The starting design was a 115-residue nanobody against a bacterial DUF4142 domain-containing protein. Every structure here, and every gain or loss in binding, is a computational estimate rather than a measurement.

Target sequence: MELGTFIFENSEMNLGEASEAYSRYPQVRTDFDKKLLEYEGAVAALSRMNPVSIAVEQEERVDRLAEETEQLHQECKILKAVLSSKAKGMIEENTGLEKDLSCHTAFIKEDDVEFCLSLHSEAVQLLDNDEIMGAIEKACQARESFTGLLFQAKKMWIEKHLQKADEMNKESI

Starting nanobody, numbered sequentially along the chain: EVQLVESGGGLVQTGDSLRLSCAASGSRFRILVYAWFRQAPGKQRELVARVFFFGYEEYADFAKVRFTISRDTAKQTVYLQMSSLRPEDTAVYYCAVADRSGFYWGQGTQVTVSS

Computed backbone of the complex, before any changes:
């Protein structure tokens, strides 16, 4: 808890080129889901007999719904592809942070390492399950936890080595 | 009018895989949806899976993990890959397609899964 508090005070989710996709995807996905339901209803209605004059209007409506649904689907695919690429990149970066952390274990509590690893593992699992938005959010949390823990470990290493240098100076005189 | 020819059914054992095919012909309009339905004896016909012309797929809950729908748009053919088959999958499997003028059914192909 205390570690996470310090880490999060100075962090924000920075998605760079993926920021627009992240902000737009939930609404575009909702719009697609609604249009798909309307389109599904129109297709199901085709199984019922229609008078000739009404059938022309129904056929034109089905064609418009089909086109609108396809357009929303394509937009969803484009936004999701951007977000998926971002999630993969963030997970790769966190794997690098994990390796850096393994070089500083002498100054780190085991529980804090396990917490970072659990967030990282959770992000990977969310991505594997096609839960892209959650994967990005968890990967951000993992990155913040790793970087915060690394900062503290390196700070403790520096402080300890400054103390040793002072002790050696006293003895050399 | 749209004619549908199903193939690939048969008798298999629990745990086997089976691939159903359905070729559509005679459509004057773009096919909007390809679907597979099934009907077990004494039960209502139920959706297994469908795929819309833009590639979006939907599955019944029982099919989500074990079955995969796919299509070849150039051949107007839809497929159902069934894996890890169970005796409760025993049914007549029907191909269906929709275009703007209607909804069309195949004759069905029997799938029987023995213990």
């Amino acid at each position: 808890m205390e570690l996470g508090t310090f880490i999060f005070e100075n962090s924000e989710m920075n998605l760079g080129e993926a920021s627009e996709a992240y902000s737009r995807y939930p609404q575009v996905r909702t719009d697609f889901d609604k249009k798909l339901l309307e389109y599904e209803g129109a297709v199901a209605a085709l199984s019922r007999m229609n008078p000739v004059s009404i059938a022309v209007e129904q056929e034109e409506r089905v064609d418009r719904l089909a086109e609108e649904t396809e357009q929303l689907h394509q937009e969803c695919k484009i936004l999701k592809a951007v977000l998926s690429s971002k999630a993969k990149g963030m997970i790769e970066e966190n794997t690098g942070l994990e390796k850096d952390l393994s070089c500083h274990t002498a100054f780190i509590k085991e529980d804090d390492v396990e917490f970072c690893l659990s967030l990282h593992s959770e992000a990977v699992q969310l991505l594997d399950n096609d839960e892209i938005m959650g994967a990005i959010e968890k990967a951000c949390q993992a990155r913040e936890s790793f970087t915060g823990l690394l900062f503290q470990a390196k700070k403790m290493w520096i402080e300890k080595h400054l103390q040793k240098a002072d002790e050696m100076n006293k003895e050399s005189i | 009018e749209v004619q549908l020819v199903e193939s690939g059914g048969g008798l298999v054992q629990t745990g086997d895989s089976l691939r159903l095919s359905c070729a559509a012909s005679g459509s004057r309009f773009r096919i909007l949806v390809y679907a597979w339905f099934r009907q077990a004896p004494g039960k209502q016909r139920e959706l297994v899976a469908r795929v819309f012309f833009f590639g979006y797929e939907e599955y019944a809950d029982f099919a989500k993990v074990r079955f995969t729908i796919s299509r070849d748009t150039a051949k107007q053919t839809v497929y159902l890959q069934m894996s890890s088959l169970r005796p409760e999958d025993t049914a007549v499997y029907y191909c269906a397609v929709a275009d703007r003028s209607g909804f069309y059914w195949g004759q069905g192909t029997q799938v029987t899964v023995s213990s």

The nanobody lay across a helical surface. In CDR2, F52, F53, F54 and Y56 covered a patch including target F32, L36, Y39 and H73, while R50 paired with target E40. CDR1's V33 rested on target V43. From CDR3, F103 touched target S47, and R100 reached the acidic target residues E59 and D63. This design was the first reference, the best so far, on which candidates were built and judged.

## Candidate 1: F54L and Y56S

Within the binder, F54L with Y56S sharply decreased predicted affinity. F54 had packed against target F32, Y39, T69, E70 and H73, while Y56 lay on F32, L36 and H73 and hydrogen-bonded to target R29. No reliable pose emerged, plausibly because leucine and serine could not cover the same surface.

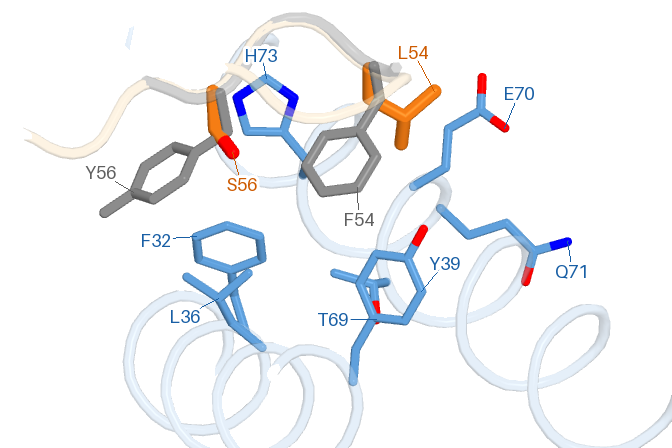
F54L and Y56S overlaid on the earlier pose near target F32, L36 and H73, with old side chains gray, new ones orange and target residues blue. In every panel, a dashed line is a polar contact in that particular model; the text goes by what most predictions agree on, which may be fewer bonds.

## Candidate 2: F52Y and F53Y

Carrying F52Y and F53Y, the binder was expected to attach less firmly. F52 had covered target L36, Y39 and E40, and F53 target Y39, A66 and E70. The placement became uncertain, perhaps because one or both added hydroxyls lacked room or a partner.

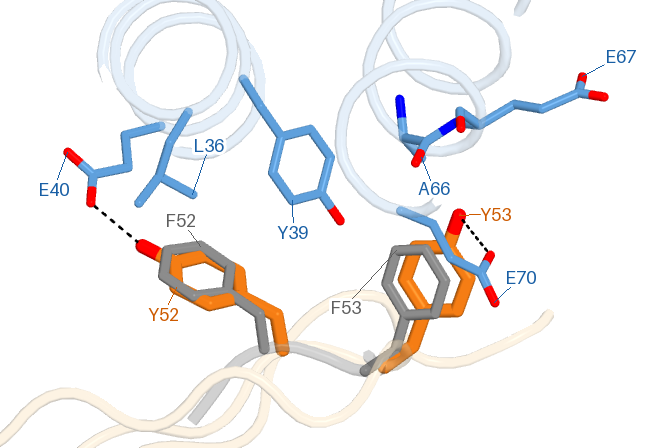
F52Y and F53Y beside target L36, Y39, E40 and A66.

## Candidate 3: L32R and F54L

After L32R and F54L, predicted binding deteriorated greatly. CDR1's L32 had only grazed target Y39 and V62. Adding a long, charged side chain there while removing the F54 ring left no dependable pose, and either edit could have been responsible.

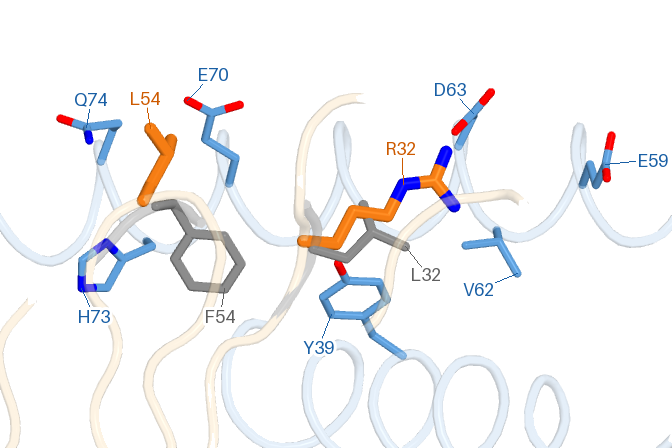
L32R and F54L overlaid on the earlier pose near target Y39, V62 and H73.

## Candidate 4: V33A and F54Y

Engineered into the reference, V33A and F54Y loosened modelled binding considerably. Alanine offered less surface to target V43, and tyrosine added a hydroxyl to a ring with close neighbours already. Without a trustworthy pose, both explanations remained guesses.

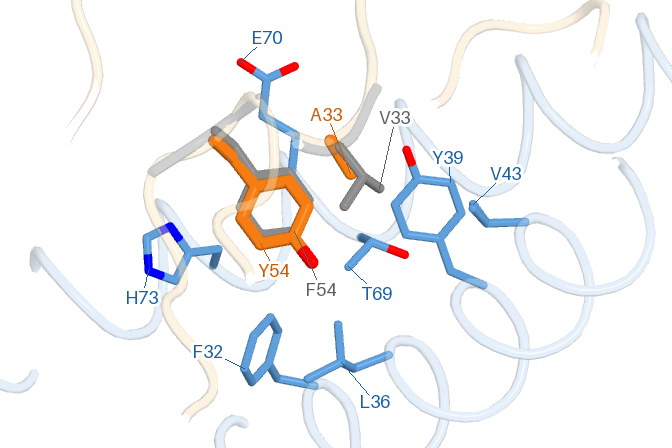
V33A and F54Y overlaid on the earlier pose near target V43, F32 and H73.

## Candidate 5: R100T

For the complex, R100T was predicted to reduce affinity. Threonine could not replace the arginine's salt bridges to target E59 and D63, and the binder found no clear position. In this background, CDR3 apparently needed that charged anchor.

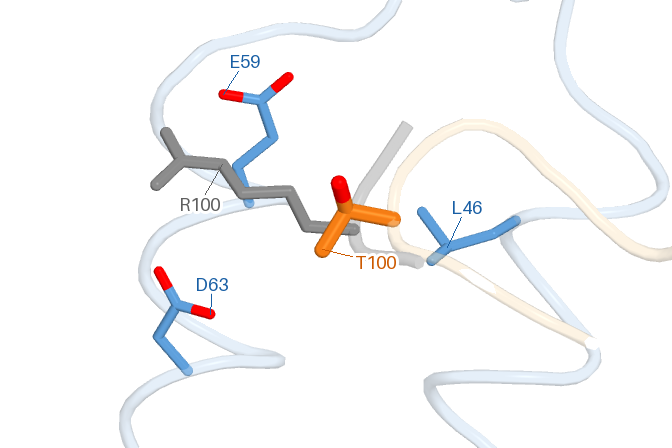
R100T beside target L46, E59 and D63.

## Candidate 6: F52Y and F54Y

The F52Y and F54Y pair greatly decreased computed affinity, and the docking was unresolved. Both rings survived, so the hydroxyls may have been poorly accommodated around target L36 or F32, though their effects could not be separated.

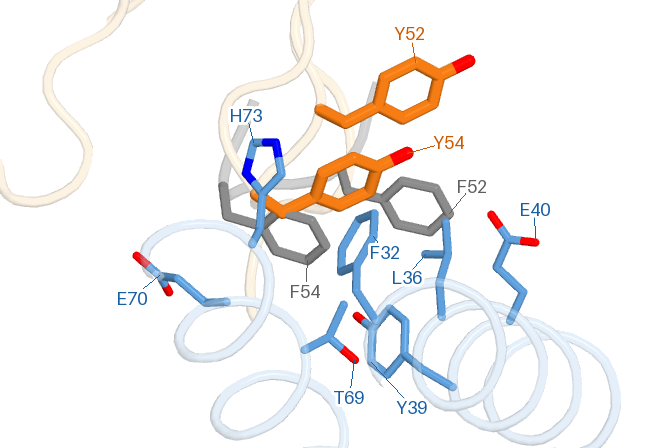
F52Y and F54Y beside target F32, L36, Y39 and H73.

## Candidate 7: F54I and R100Q

With F54I and R100Q, the binder was predicted to hold far less firmly. Isoleucine replaced the flat ring against target F32 and H73, and neutral glutamine could not form salt bridges with E59 and D63. Disturbing both ends of the interface may explain why no convincing pose remained.

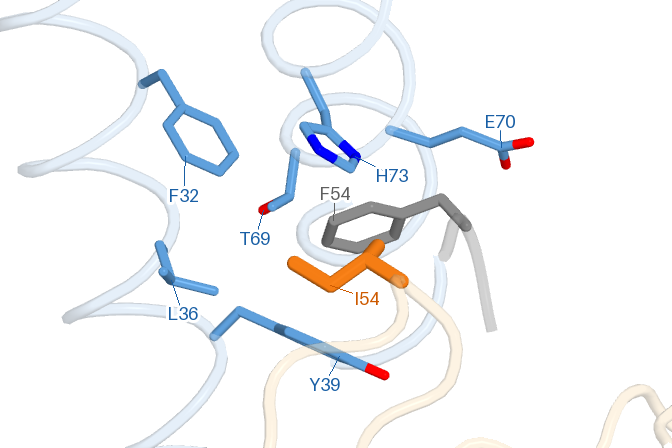
F54I beside target F32, Y39 and H73.

## Candidate 8: F52L and Y56I

Following F52L and Y56I, modelled binding deteriorated severely, with no settled pose. Both replacements were hydrophobic, but they removed two rings from around target L36, along with the hydroxyl facing target R29. Hydrophobicity alone seemed insufficient.

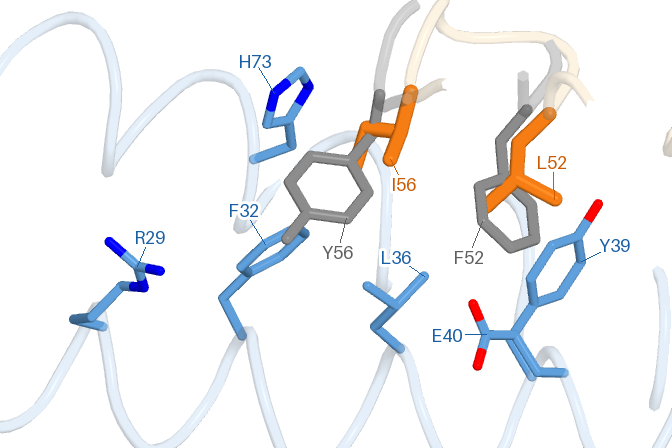
F52L and Y56I beside target R29, L36 and Y39.

## Candidate 9: L32S and S101R

Introduced together, L32S and S101R tightened predicted binding. S101 had merely brushed target E59, whereas R101 formed a salt bridge with it and packed against I54. The smaller S32 settled onto target Y39.

Nearby, R100 gained packing on target L46 and a backbone-to-backbone hydrogen bond with S47, though it stopped packing on E59. Binder E58 also no longer sat close to the like-charged target E40. Neither edit could take sole credit, and both entered the new reference.

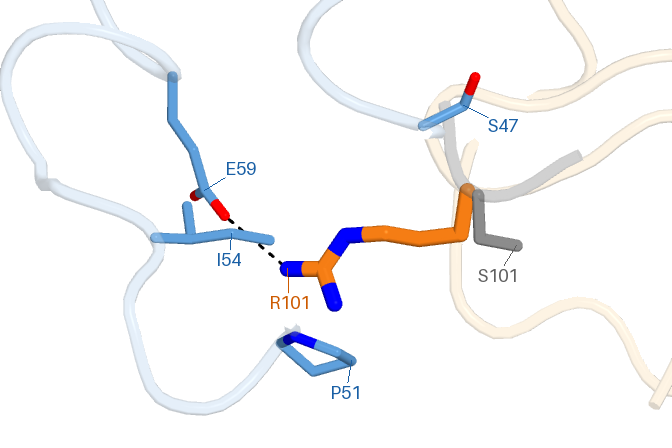
S101R beside target I54 and E59, with the old binder overlaid on the new pose.

## Candidate 10: F54P and A98L

The variant combining F54P and A98L was computed to reduce affinity greatly and had no credible pose. Proline removed the ring from target F32, T69, E70 and H73 and may have distorted CDR2. A98 had made no consistent target contact, so leucine's role was unclear.

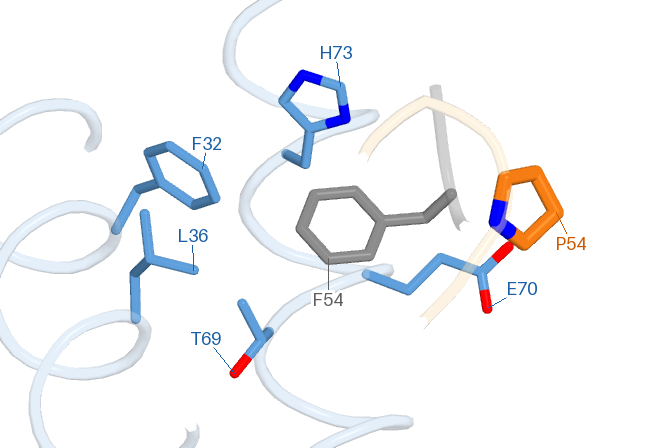
F54P beside target F32, T69, E70 and H73.

## Candidate 11: S32G and F52H

Within the binder, S32G with F52H sharply decreased expected affinity. Glycine removed the side chain resting on target Y39, while histidine put a smaller, more polar ring where F52 had met L36 and E40. Either could account for the poorly defined complex.

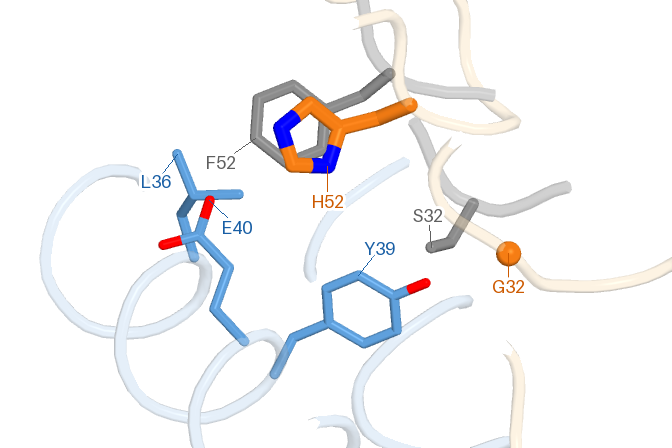
S32G and F52H beside target L36, Y39 and E40.

## Candidate 12: F29R

Carrying F29R, the binder was predicted to attach less firmly. Neither side chain at this CDR1 position made lasting contact with the target. However, binder R100 lost its packing on target L46 and its backbone bond to S47, suggesting an indirect effect on CDR3.

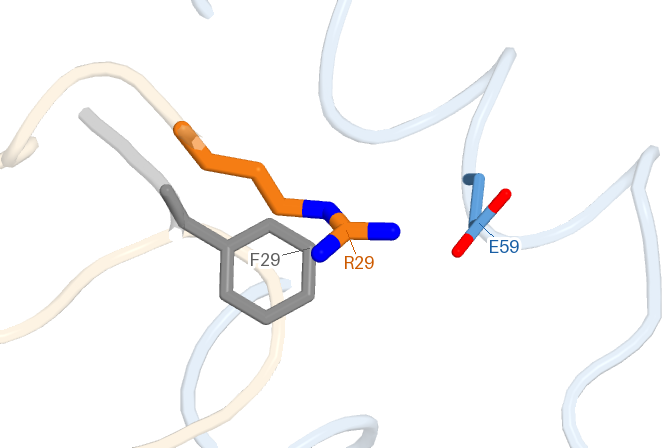
F29R shown with target E59.

## Candidate 13: F29R and D99N

After F29R and D99N, predicted binding improved. This time binder R29 formed a salt bridge with target E59. N99 touched target V43 only lightly, as D99 had, and also brushed S47. R100 gained packing on target V62, while R101 left I54.

Since F29R alone had lowered predicted affinity, D99N made the difference in this background. Removing a negative charge may have freed the arginine to engage the target, or eased the approach to an acidic surface. Both edits were carried forward.

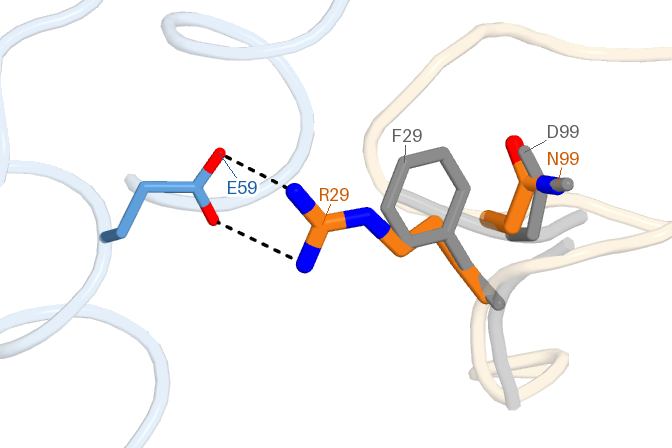
F29R and D99N shown with target E59.

## Candidate 14: R100T

Engineered into this reference, R100T tightened modelled binding. Threonine gave up the salt bridges to target E59 and D63 and the contact with V62, but kept the L46 packing and the S47 backbone bond, and added packing on V43. Binder S32 gained a hydrogen bond to target Y39 and contact with V43, and R101 packed on P51.

The same edit had gone the other way in candidate 5. With binder R29 and R101 now serving target E59, the charge at position 100 was probably dispensable, letting a compact residue fit more closely. This became the reference.

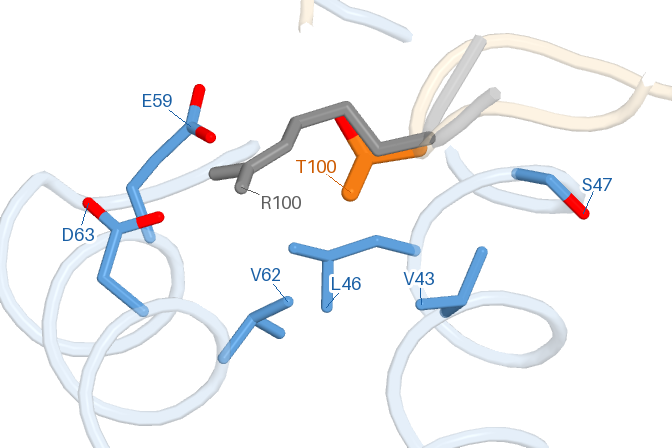
R100T beside target V43, L46, S47 and E59.

## Candidate 15: R29W and F52T

For the complex, R29W with F52T was predicted to be strongly affinity-reducing. Tryptophan could not maintain the salt bridge to target E59, and threonine offered much less surface to L36 and E40. No reliable pose was available to distinguish these costs.

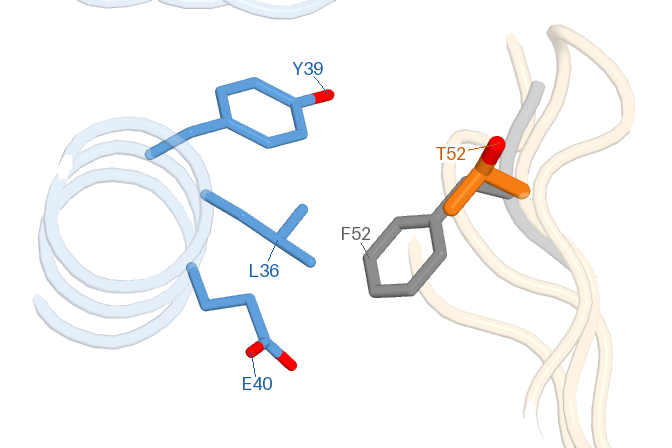
F52T overlaid on the earlier pose near target L36, Y39 and E40.

## Candidate 16: N99K

The N99K edit greatly decreased computed affinity. Lysine still grazed target V43 but no longer S47, and both S32 and T100 of the binder lost their packing on V43. The longer, charged side chain may have disturbed the neighbouring loops, although these modest changes only partly explained so large a drop.

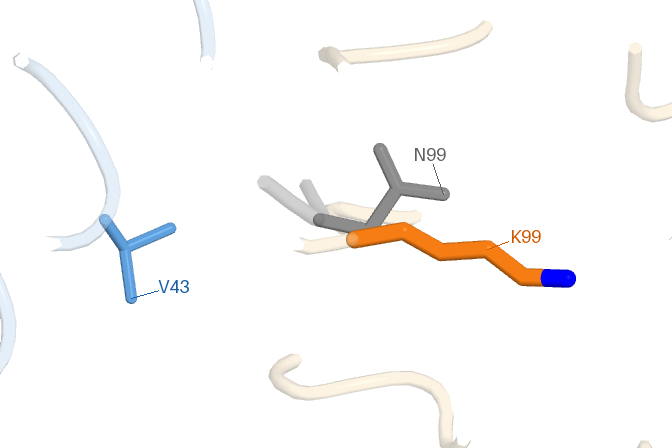
N99K beside target V43.

## Candidate 17: R50Y

With R50Y, the binder was expected to hold less firmly. The salt bridge to target E40 disappeared, and tyrosine found no stable contact. Added packing of binder F52 on target Y39 and of T100 on V62 apparently did not compensate.

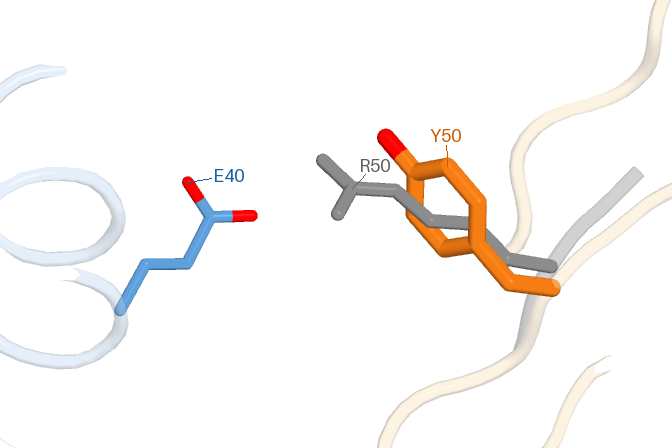
R50Y beside target E40.

## Candidate 18: R30N and Y56F

After R30N and Y56F, predicted binding deteriorated greatly. F56 kept the packing on target F32, L36 and H73 but lost the hydrogen bond to target R29. N30 lacked R30's light touch on target A66, and binder S32 and T100 both came off V43. The missing hydroxyl was a plausible cause, but was not tested alone.

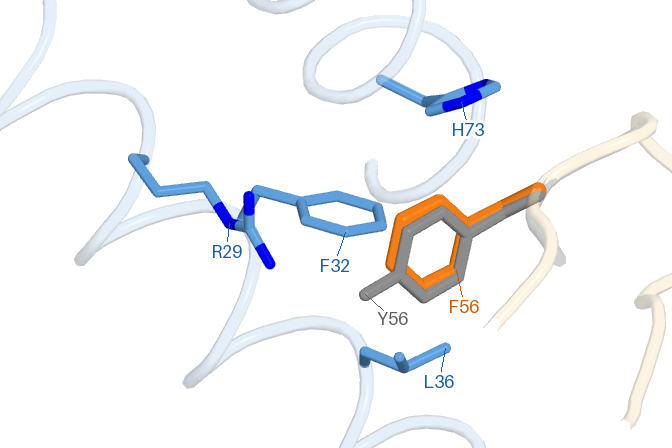
Y56F beside target R29, F32, L36 and H73.

## What the target wants

The best design was candidate 14, carrying F29R, L32S, D99N, R100T and S101R. Its interface was confidently modelled, and its predicted binding far surpassed the starting design's.

Final sequence: EVQLVESGGGLVQTGDSLRLSCAASGSRRRISVYAWFRQAPGKQRELVARVFFFGYEEYADFAKVRFTISRDTAKQTVYLQMSSLRPEDTAVYYCAVANTRGFYWGQGTQVTVSS

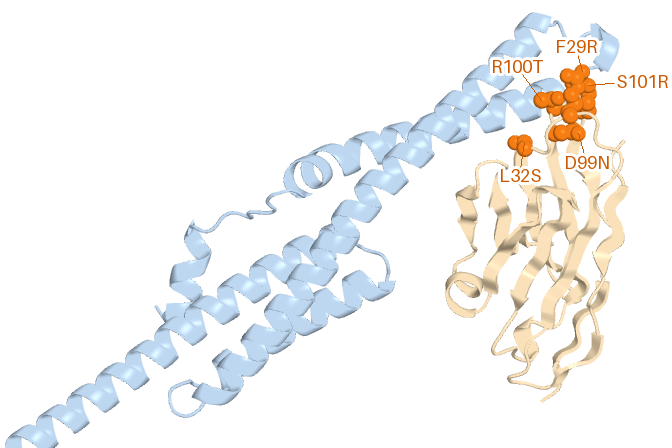
The final complex, with the target pale blue, the binder pale orange and side chains differing from the start as orange spheres.

The predictions favor keeping CDR2 aromatic: F52 on target L36 and E40, F53 on Y39 and A66, F54 among F32, T69, E70 and H73, and Y56 with its hydroxyl toward target R29. Every candidate altering these rings fared worse, even with conservative replacements, although each carried a second edit.

They also favor arginines facing the target's acids, with binder R50 at E40 and binder R29 and R101 at E59. Between these anchors, small polar residues suited the surface: binder S32 against target Y39 and V43, and T100 against V43 and L46, its backbone bonded to S47. Position 99 did best as neutral asparagine.

The predictions argue against lysine at 99, giving up the R50 salt bridge, introducing R29 while D99 remains, and shortening R100 before other arginines have taken over target E59.